# Mutations in a nanobody directed at a cystatin domain-containing protein

The target is a cystatin domain-containing protein.

Target sequence: MMAGGLSTPKPATPEVQAIAEQVKAQLEAKVNQSCPIYEAVSYCLQVVAGTNYFIKVHVGPGEKDFAHLRVFEALPVYGGQVELAGFQLGKTRDEPIAYF

Starting nanobody, numbered sequentially along the chain: EVQLLESGGGEVQPGGSLRLSCAASGFTFRLFVMSWYRQAPGKQREWVSTINVLGITHYAESVKGRFTISRDNAKNTLYLQMSSLRAEDTAVYYCAARDIRRFYPPSTVDENIDYWGQGTLVTVKP

Backbone model:
Amino acid sequence: MMAGGLSTPKPATPEVQAIAEQVKAQLEAKVNQSCPIYEAVSYCLQVVAGTNYFIKVHVGPGEKDFAHLRVFEALPVYGGQVELAGFQLGKTRDEPIAYF
Amino acid sequence: EVQLLESGGGEVQPGGSLRLSCAASGFTFRLFVMSWYRQAPGKQREWVSTINVLGITHYAESVKGRFTISRDNAKNTLYLQMSSLRAEDTAVYYCAARDIRRFYPPSTVDENIDYWGQGTLVTVKP
């Protein structure tokens, strides 16, 4: 059975920030912009053959300067890559993370 | 300066249990994805189990339901609780660590492990 739903949101931890940092350059390239503010706020999980993280990241000073990132962490046996698999910009702090 | 020191191996009867430990030093343990691999005589090393930095676990099909991986970040220690052991589980078991912060270019090789331990032998009597 595929885990199709997201876990309950949890506050970010230093470990989640480290995961978010792995994809910062990928996000910056895709939006053609540097992100000097880049702070993980909260996250949800989806367990697959690896792990999908859905991370809310504070990326600027404005009210709508939150992004939701989908980050895939492969098992080390399959290469162990951490990839930005998708993202949504223009989110607010309290806007719930949804599957995408 | 990095060390991964496995312990807990030994001889057991079929159906027995062992608990392997891997004491880590020289790196920030909580930020490493930790795995167990094993290598039986004459065979290639195979993946057994992985626990990521948030405690999410995965298992090879051959050990699912019998082995439990865990970590204690306060003690910098990785564990493998093995139960219902079979002769096929006889192998040298290796602790492996991969830094979640380190970028690796895309690779077709599954050797993107930063550190390996020297192994501990588990022998399940026939």

All structures and changes in binding described here come from prediction, not from experiment.

## Leu54Met+Phe103Lys

The double mutant Leu54Met+Phe103Lys ranks higher than the starting nanobody and becomes the reference, the design on which further mutants are built and judged. In CDR2, methionine lies against target Val16, Tyr43 and Tyr53, as leucine does. In CDR3, Phe103 only grazes target Gln22, whereas lysine rests against it and hydrogen-bonds to its backbone. Either mutation could account for the gain.

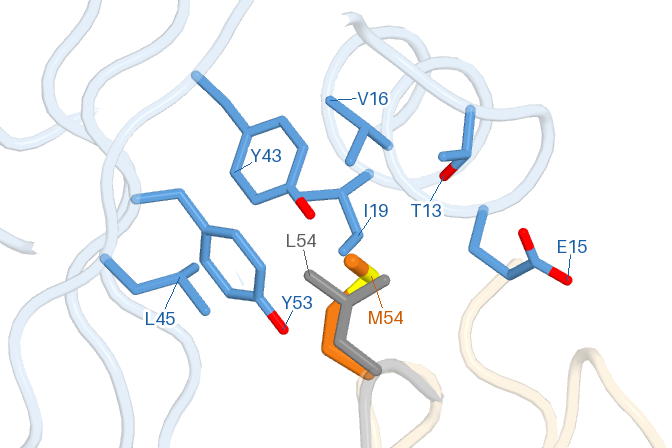
Leu54Met, with the old side chain in gray, the new in orange, and target residues including Val16, Tyr43 and Tyr53 in blue. Throughout, dashed lines are the polar contacts of just the one model drawn; only those that persist from model to model count as bonds in the text.

## Asn112Gly

Asn112Gly ranks higher and is carried forward. This CDR3 position gives up a hydrogen bond to the backbone of target Gly79, leaving only faint contact with that residue and Pro76. The contacts do not explain the gain, although glycine may let the loop settle more comfortably.

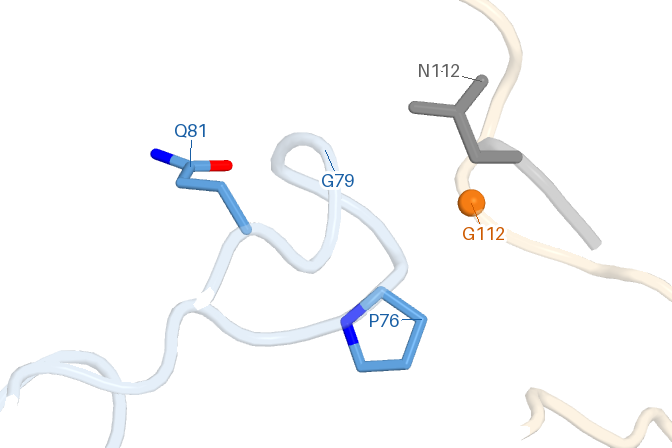
Asn112Gly beside target Pro76, Gly79 and Gln81.

## Gly112Leu

With Gly112Leu, the design ranks far lower than the reference. Leucine presses against target Gly79, which glycine merely brushes. The extra bulk may crowd the meeting point of the two loops.

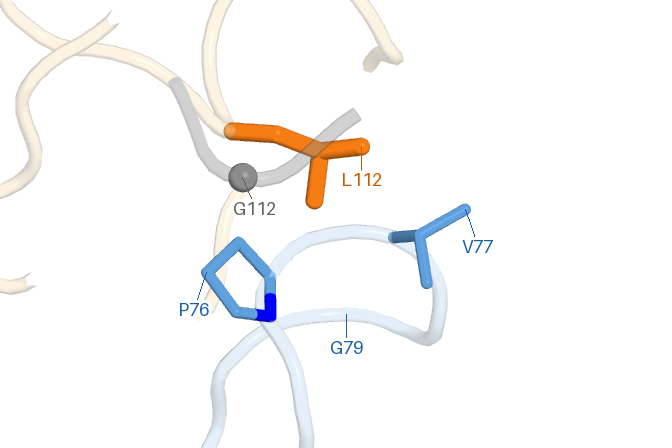
Gly112Leu with target Pro76, Val77 and Gly79.

## Glu111Asp

Glu111Asp leaves the ranking essentially unchanged and is not adopted. The CDR3 glutamate has no lasting contact with the target, and aspartate only skims target Pro76 and Val77. Shortening a peripheral side chain while keeping its charge seems to matter little.

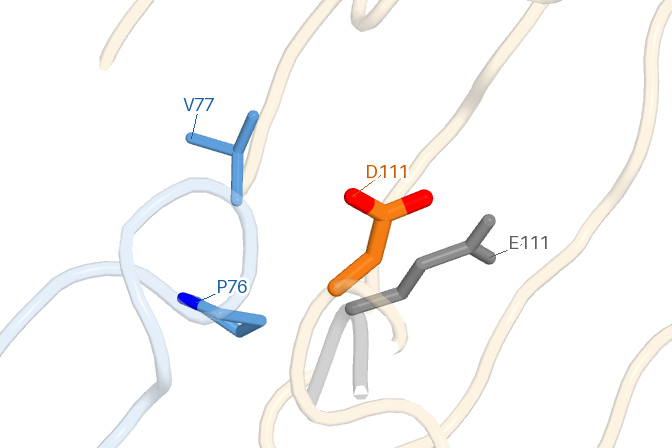
Glu111Asp near target Pro76 and Val77.

## Leu31His+Gly112Leu

Leu31His+Gly112Leu ranks far lower. In the reference, Leu31 of CDR1 leans on target Glu15 and Gly112 lightly touches target Pro76 and Gly79, but the mutant cannot be placed reliably on the target. Since Gly112Leu alone is very costly, the effect of histidine remains unknown.

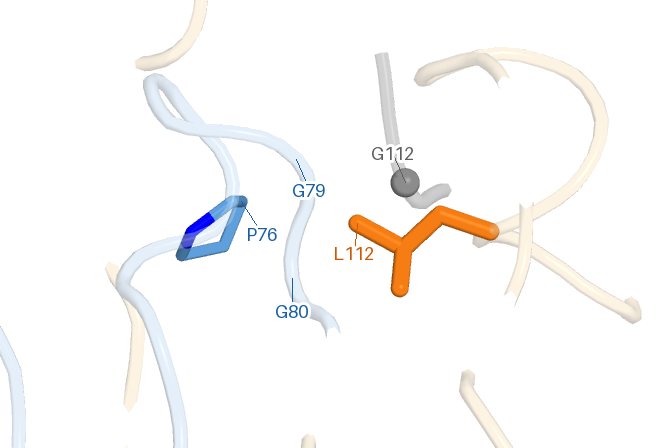
Gly112Leu from the double mutant, with target Pro76, Gly79 and Gly80.

## Arg101Asn

The CDR3 mutant Arg101Asn ranks far lower. Arginine hydrogen-bonds through its own backbone to target Gln22, while asparagine yields no dependable model of the complex. Either residue could supply a backbone bond, so this contact does not account for the drop.

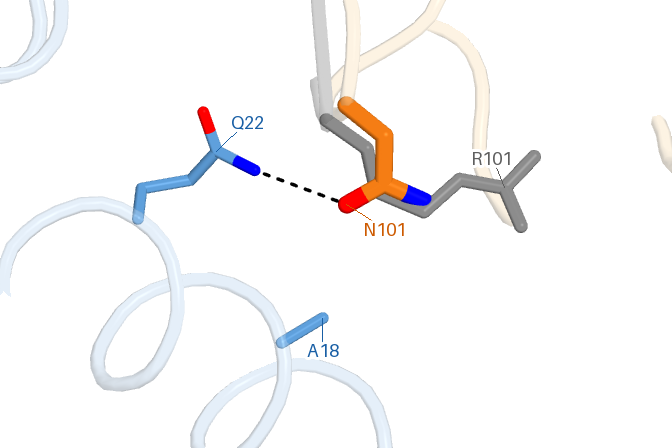
Arg101Asn alongside target Ala18 and Gln22.

## Lys103Tyr

Lys103Tyr ranks lower, so lysine stays. In the current reference, lysine has only marginal contact with target Gln22, and the same is true of tyrosine. A flexible, charged side chain may suit this edge of the interface better than a ring, but the contacts cannot distinguish them.

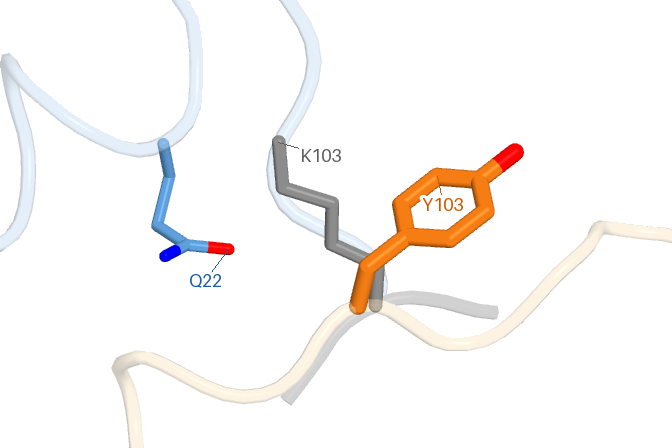
Lys103Tyr next to target Gln22.

## Gly112Pro

Introducing Gly112Pro lowers the ranking. Proline sits more firmly than glycine against target Pro76 and Gly79, yet added contact again brings no benefit. With asparagine, leucine and proline all behind glycine, the position appears to favor small size or backbone freedom.

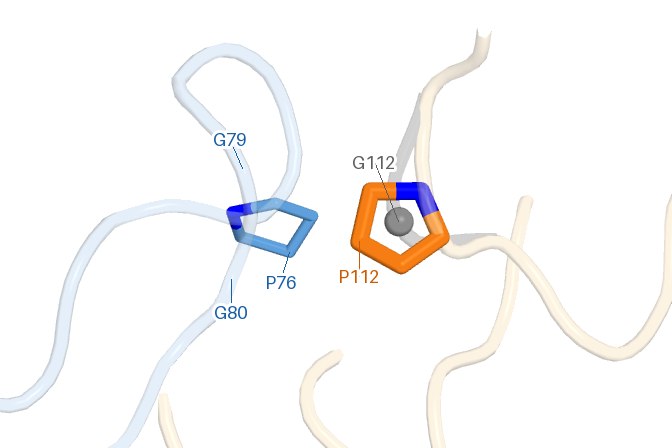
Gly112Pro with target Pro76, Gly79 and Gly80.

## Val53Trp

Val53Trp ranks far lower than the reference. The CDR2 valine rests against Glu15 on the target helix, and no trustworthy arrangement emerges with tryptophan. The indole ring is probably too large for the space beside the helix.

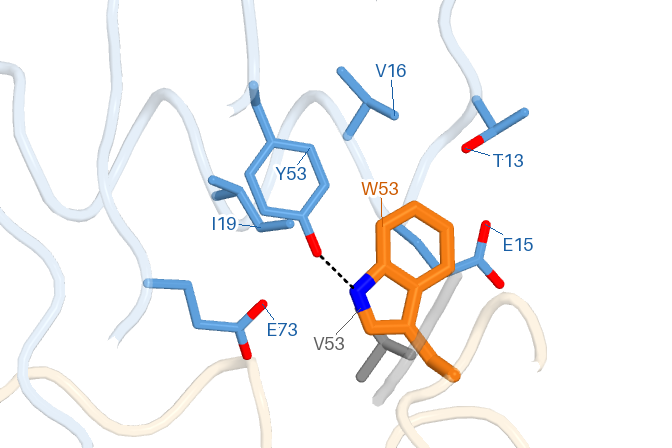
Val53Trp among target residues including Glu15, Val16 and Ile19.

## Arg101Ser

The Arg101Ser mutant ranks lower. Serine preserves the backbone hydrogen bond to target Gln22. Elsewhere, binder Arg30 gains packing against target Glu15, while binder Arg98 loses its bond to the backbone of target Gly79. Together with the asparagine result, this suggests that Arg101 acts indirectly, perhaps by shaping CDR3.

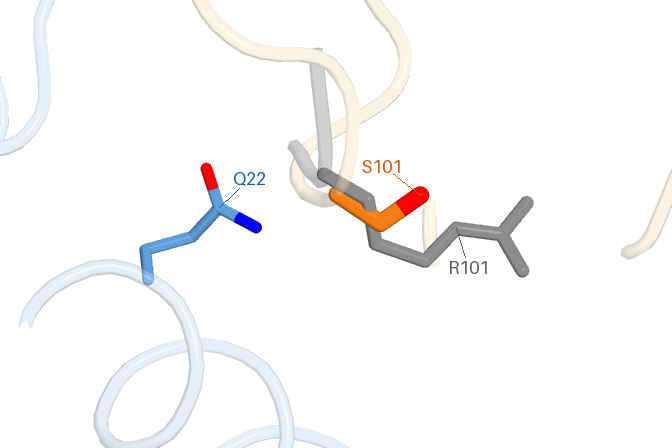
Arg101Ser beside target Gln22.

## Asn52Ser

Asn52Ser sends the design far lower in the ranking. In the reference, this CDR2 asparagine hydrogen-bonds to Thr51, Tyr53 and Glu73 on the target strands; the mutant has no reliable predicted binding mode. Serine is also polar, but its short hydroxyl side chain probably cannot bridge the partners that the amide reaches.

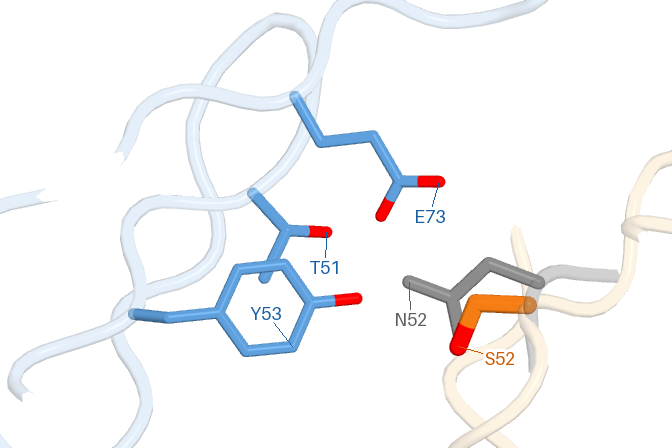
Asn52Ser with target Thr51, Tyr53 and Glu73.

## Val53Ile

Val53Ile ranks higher and becomes the new reference. Isoleucine keeps the contact with target Glu15 and extends to target Ile19, plausibly filling a small hydrophobic gap with its extra carbon. Binder Asn52, Met54 and Ile100 also gain packing against target Glu73, Ile19 and Val82, respectively. In exchange, binder Leu31 loses its contact with target Glu15, and binder Arg101 its backbone bond to target Gln22.

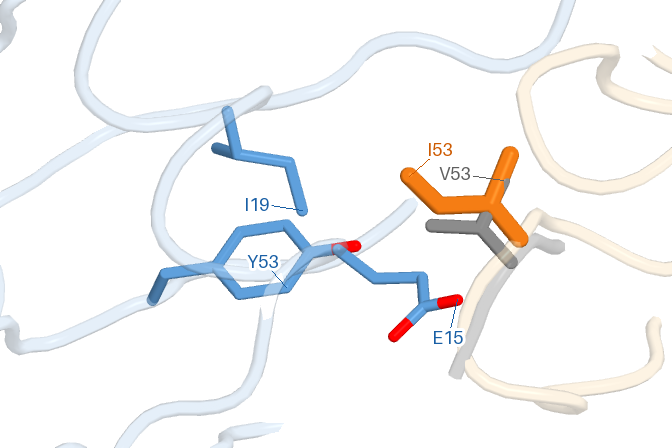
Val53Ile near target Glu15, Ile19 and Tyr53.

## Ser35Thr+Asn52Ser

The pair Ser35Thr+Asn52Ser ranks far lower. Binder Ser35 scarcely reaches target Pro76 in the reference, whereas Asn52 holds its hydrogen-bond network with the target strands. The mutant's placement is uncertain, as with Asn52Ser alone, so losing the amide could suffice and threonine cannot be judged separately.

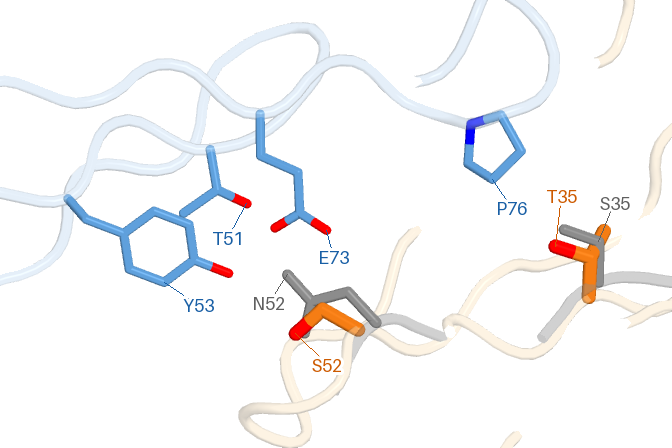
Ser35Thr+Asn52Ser with target Thr51, Tyr53, Glu73 and Pro76.

## Arg98Gln

Arg98Gln, in CDR3, ranks lower. Both side chains lie against target Pro76 and Gly80, but only arginine hydrogen-bonds to the backbone of target Gly79 and Gly80. Its long reach and guanidinium donors seem well matched to the accessible carbonyls of a glycine-rich loop.

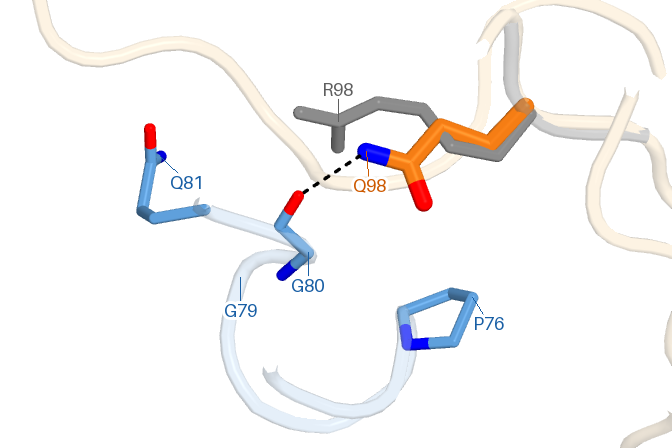
Arg98Gln beside target Pro76, Gly79, Gly80 and Gln81.

## Arg98His

Arg98His also ranks lower than the reference. Histidine retains the packing and the bond to target Gly80 but misses the one to Gly79. Binder Ile100 meanwhile trades target Glu73 and Val82 for Ala18. Both replacements of Arg98 point to a benefit from engaging the two glycines together.

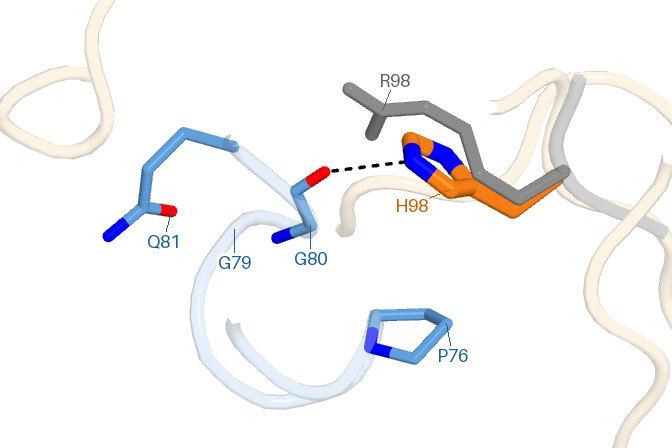
Arg98His with target Pro76, Gly79, Gly80 and Gln81.

## Ile53Leu

With Ile53Leu, the nanobody ranks lower. Leucine still meets target Glu15 but no longer Ile19. Packing of binder Asn52 against target Glu73 and of binder Met54 against target Ile19 disappears, as does the bond from binder Arg98 to target Gly79. Because the two side chains are isomers, shape is a likelier cause than size.

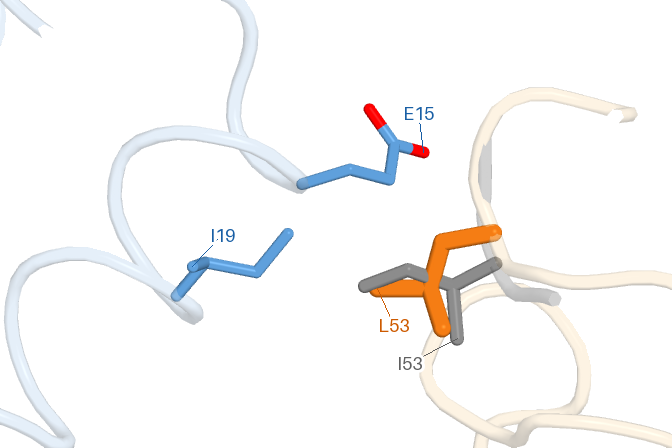
Ile53Leu next to target Glu15 and Ile19.

## Ile56Val

Ile56Val ranks higher and joins the reference. At this CDR2 position, isoleucine contacts Leu45 and Val47 on a target strand, while valine contacts only Val47. The lost contact does not explain the improvement, though the shorter side chain may fit with less strain.

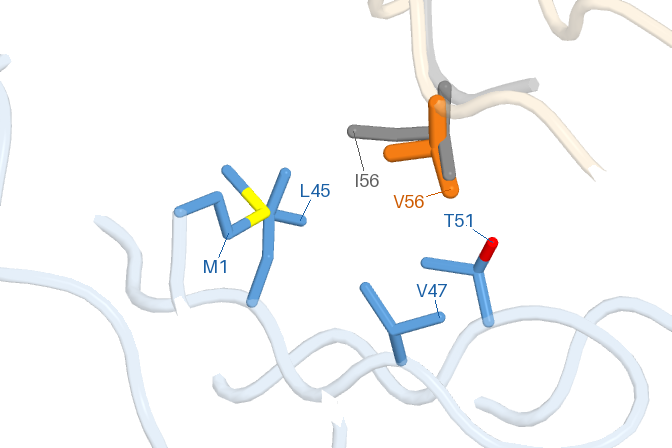
Ile56Val with target Met1, Leu45, Val47 and Thr51.

## Thr50Tyr

The Thr50Tyr mutant ranks far lower. The compact CDR2 threonine nestles against target Leu75 and Pro76, and tyrosine gives no credible model of the complex. An aromatic ring probably leaves too little room for this target loop.

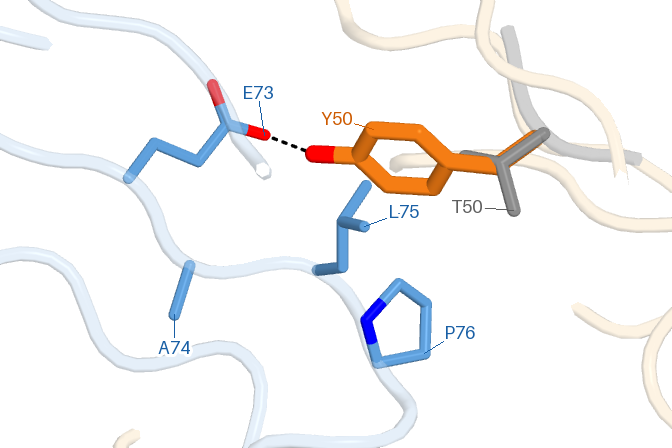
Thr50Tyr alongside target Glu73, Ala74, Leu75 and Pro76.

## Ile53Asp+His58Arg

Ile53Asp+His58Arg ranks far lower than the reference. Before mutation, binder Ile53 lies against target Glu15 and Ile19. Binder His58 hydrogen-bonds to the backbone of target Val48 and Gly50 and rests against Gly50 and Leu75. The mutant cannot be positioned with confidence. Aspartate may be repelled by target Glu15 and arginine may be too long for the histidine site, but their effects cannot be separated.

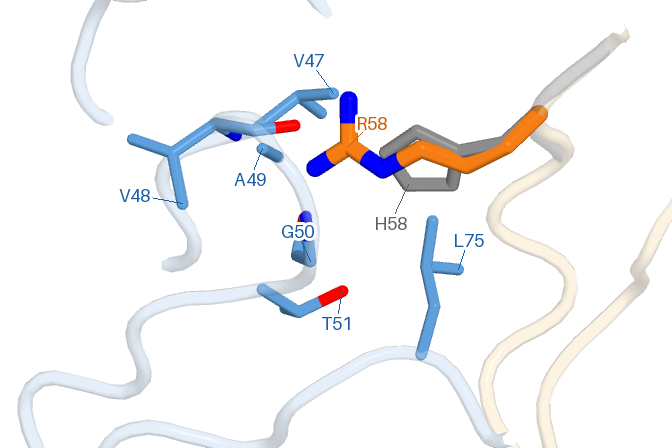
His58Arg, with the mutant overlaid on the reference pose, near target Val48, Gly50 and Leu75.

## Val53Ile+Leu54Met+Ile56Val+Phe103Lys+Asn112Gly

The best design overall combines these five retained mutations. It ranks far higher than the starting nanobody, and its interface is predicted with confidence.

Final sequence: EVQLLESGGGEVQPGGSLRLSCAASGFTFRLFVMSWYRQAPGKQREWVSTINIMGVTHYAESVKGRFTISRDNAKNTLYLQMSSLRAEDTAVYYCAARDIRRKYPPSTVDEGIDYWGQGTLVTVKP

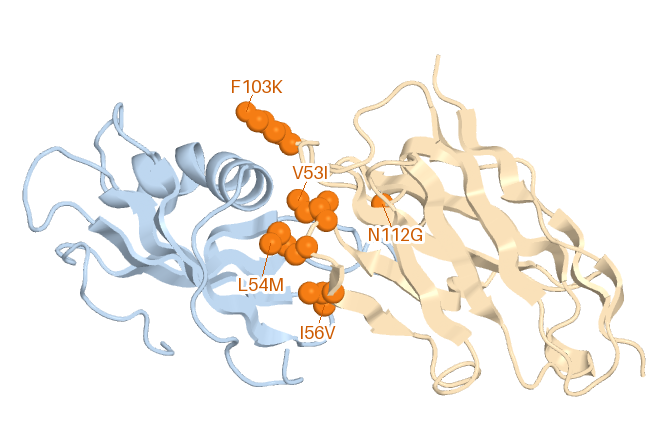
The whole final complex, with the target in pale blue, the binder in pale orange, and side chains that differ from the start as orange spheres.

## What the predictions favor

Against the target's helix and strands, the predictions favor a CDR2 with a polar anchor among moderately sized hydrophobic side chains. Binder Asn52 provides the anchor through target Thr51, Tyr53 and Glu73. Isoleucine is preferred to valine or leucine at binder position 53, where it reaches target Ile19, and valine to isoleucine at 56, beside target Val47. Binder Met54 covers target Val16, Tyr43 and Tyr53, although its benefit is seen only in combination with Lys103.

Along the target loop from Leu75 to Gly80, the favored binder has a compact Thr50, an arginine at 98 that bonds to the backbone of both glycines, and a glycine of its own at 112. Binder Arg30, Val33, Trp47, His58, Ile100 and Ile113 complete the modelled interface, with Arg30 forming a salt bridge to target Glu15, but none is tested alone. Binder Arg101 and Lys103 outrank the replacements tried, despite lacking firm contacts in the final model.

The changes to avoid in the binder are large aromatic rings at 50 or 53, shortening Asn52 to serine, a shorter hydrogen-bond donor at 98, added bulk at 112 and, less certainly, a negative charge facing target Glu15. Predicted binding to this target appears to depend more on how well each side chain fits than on how much contact it adds.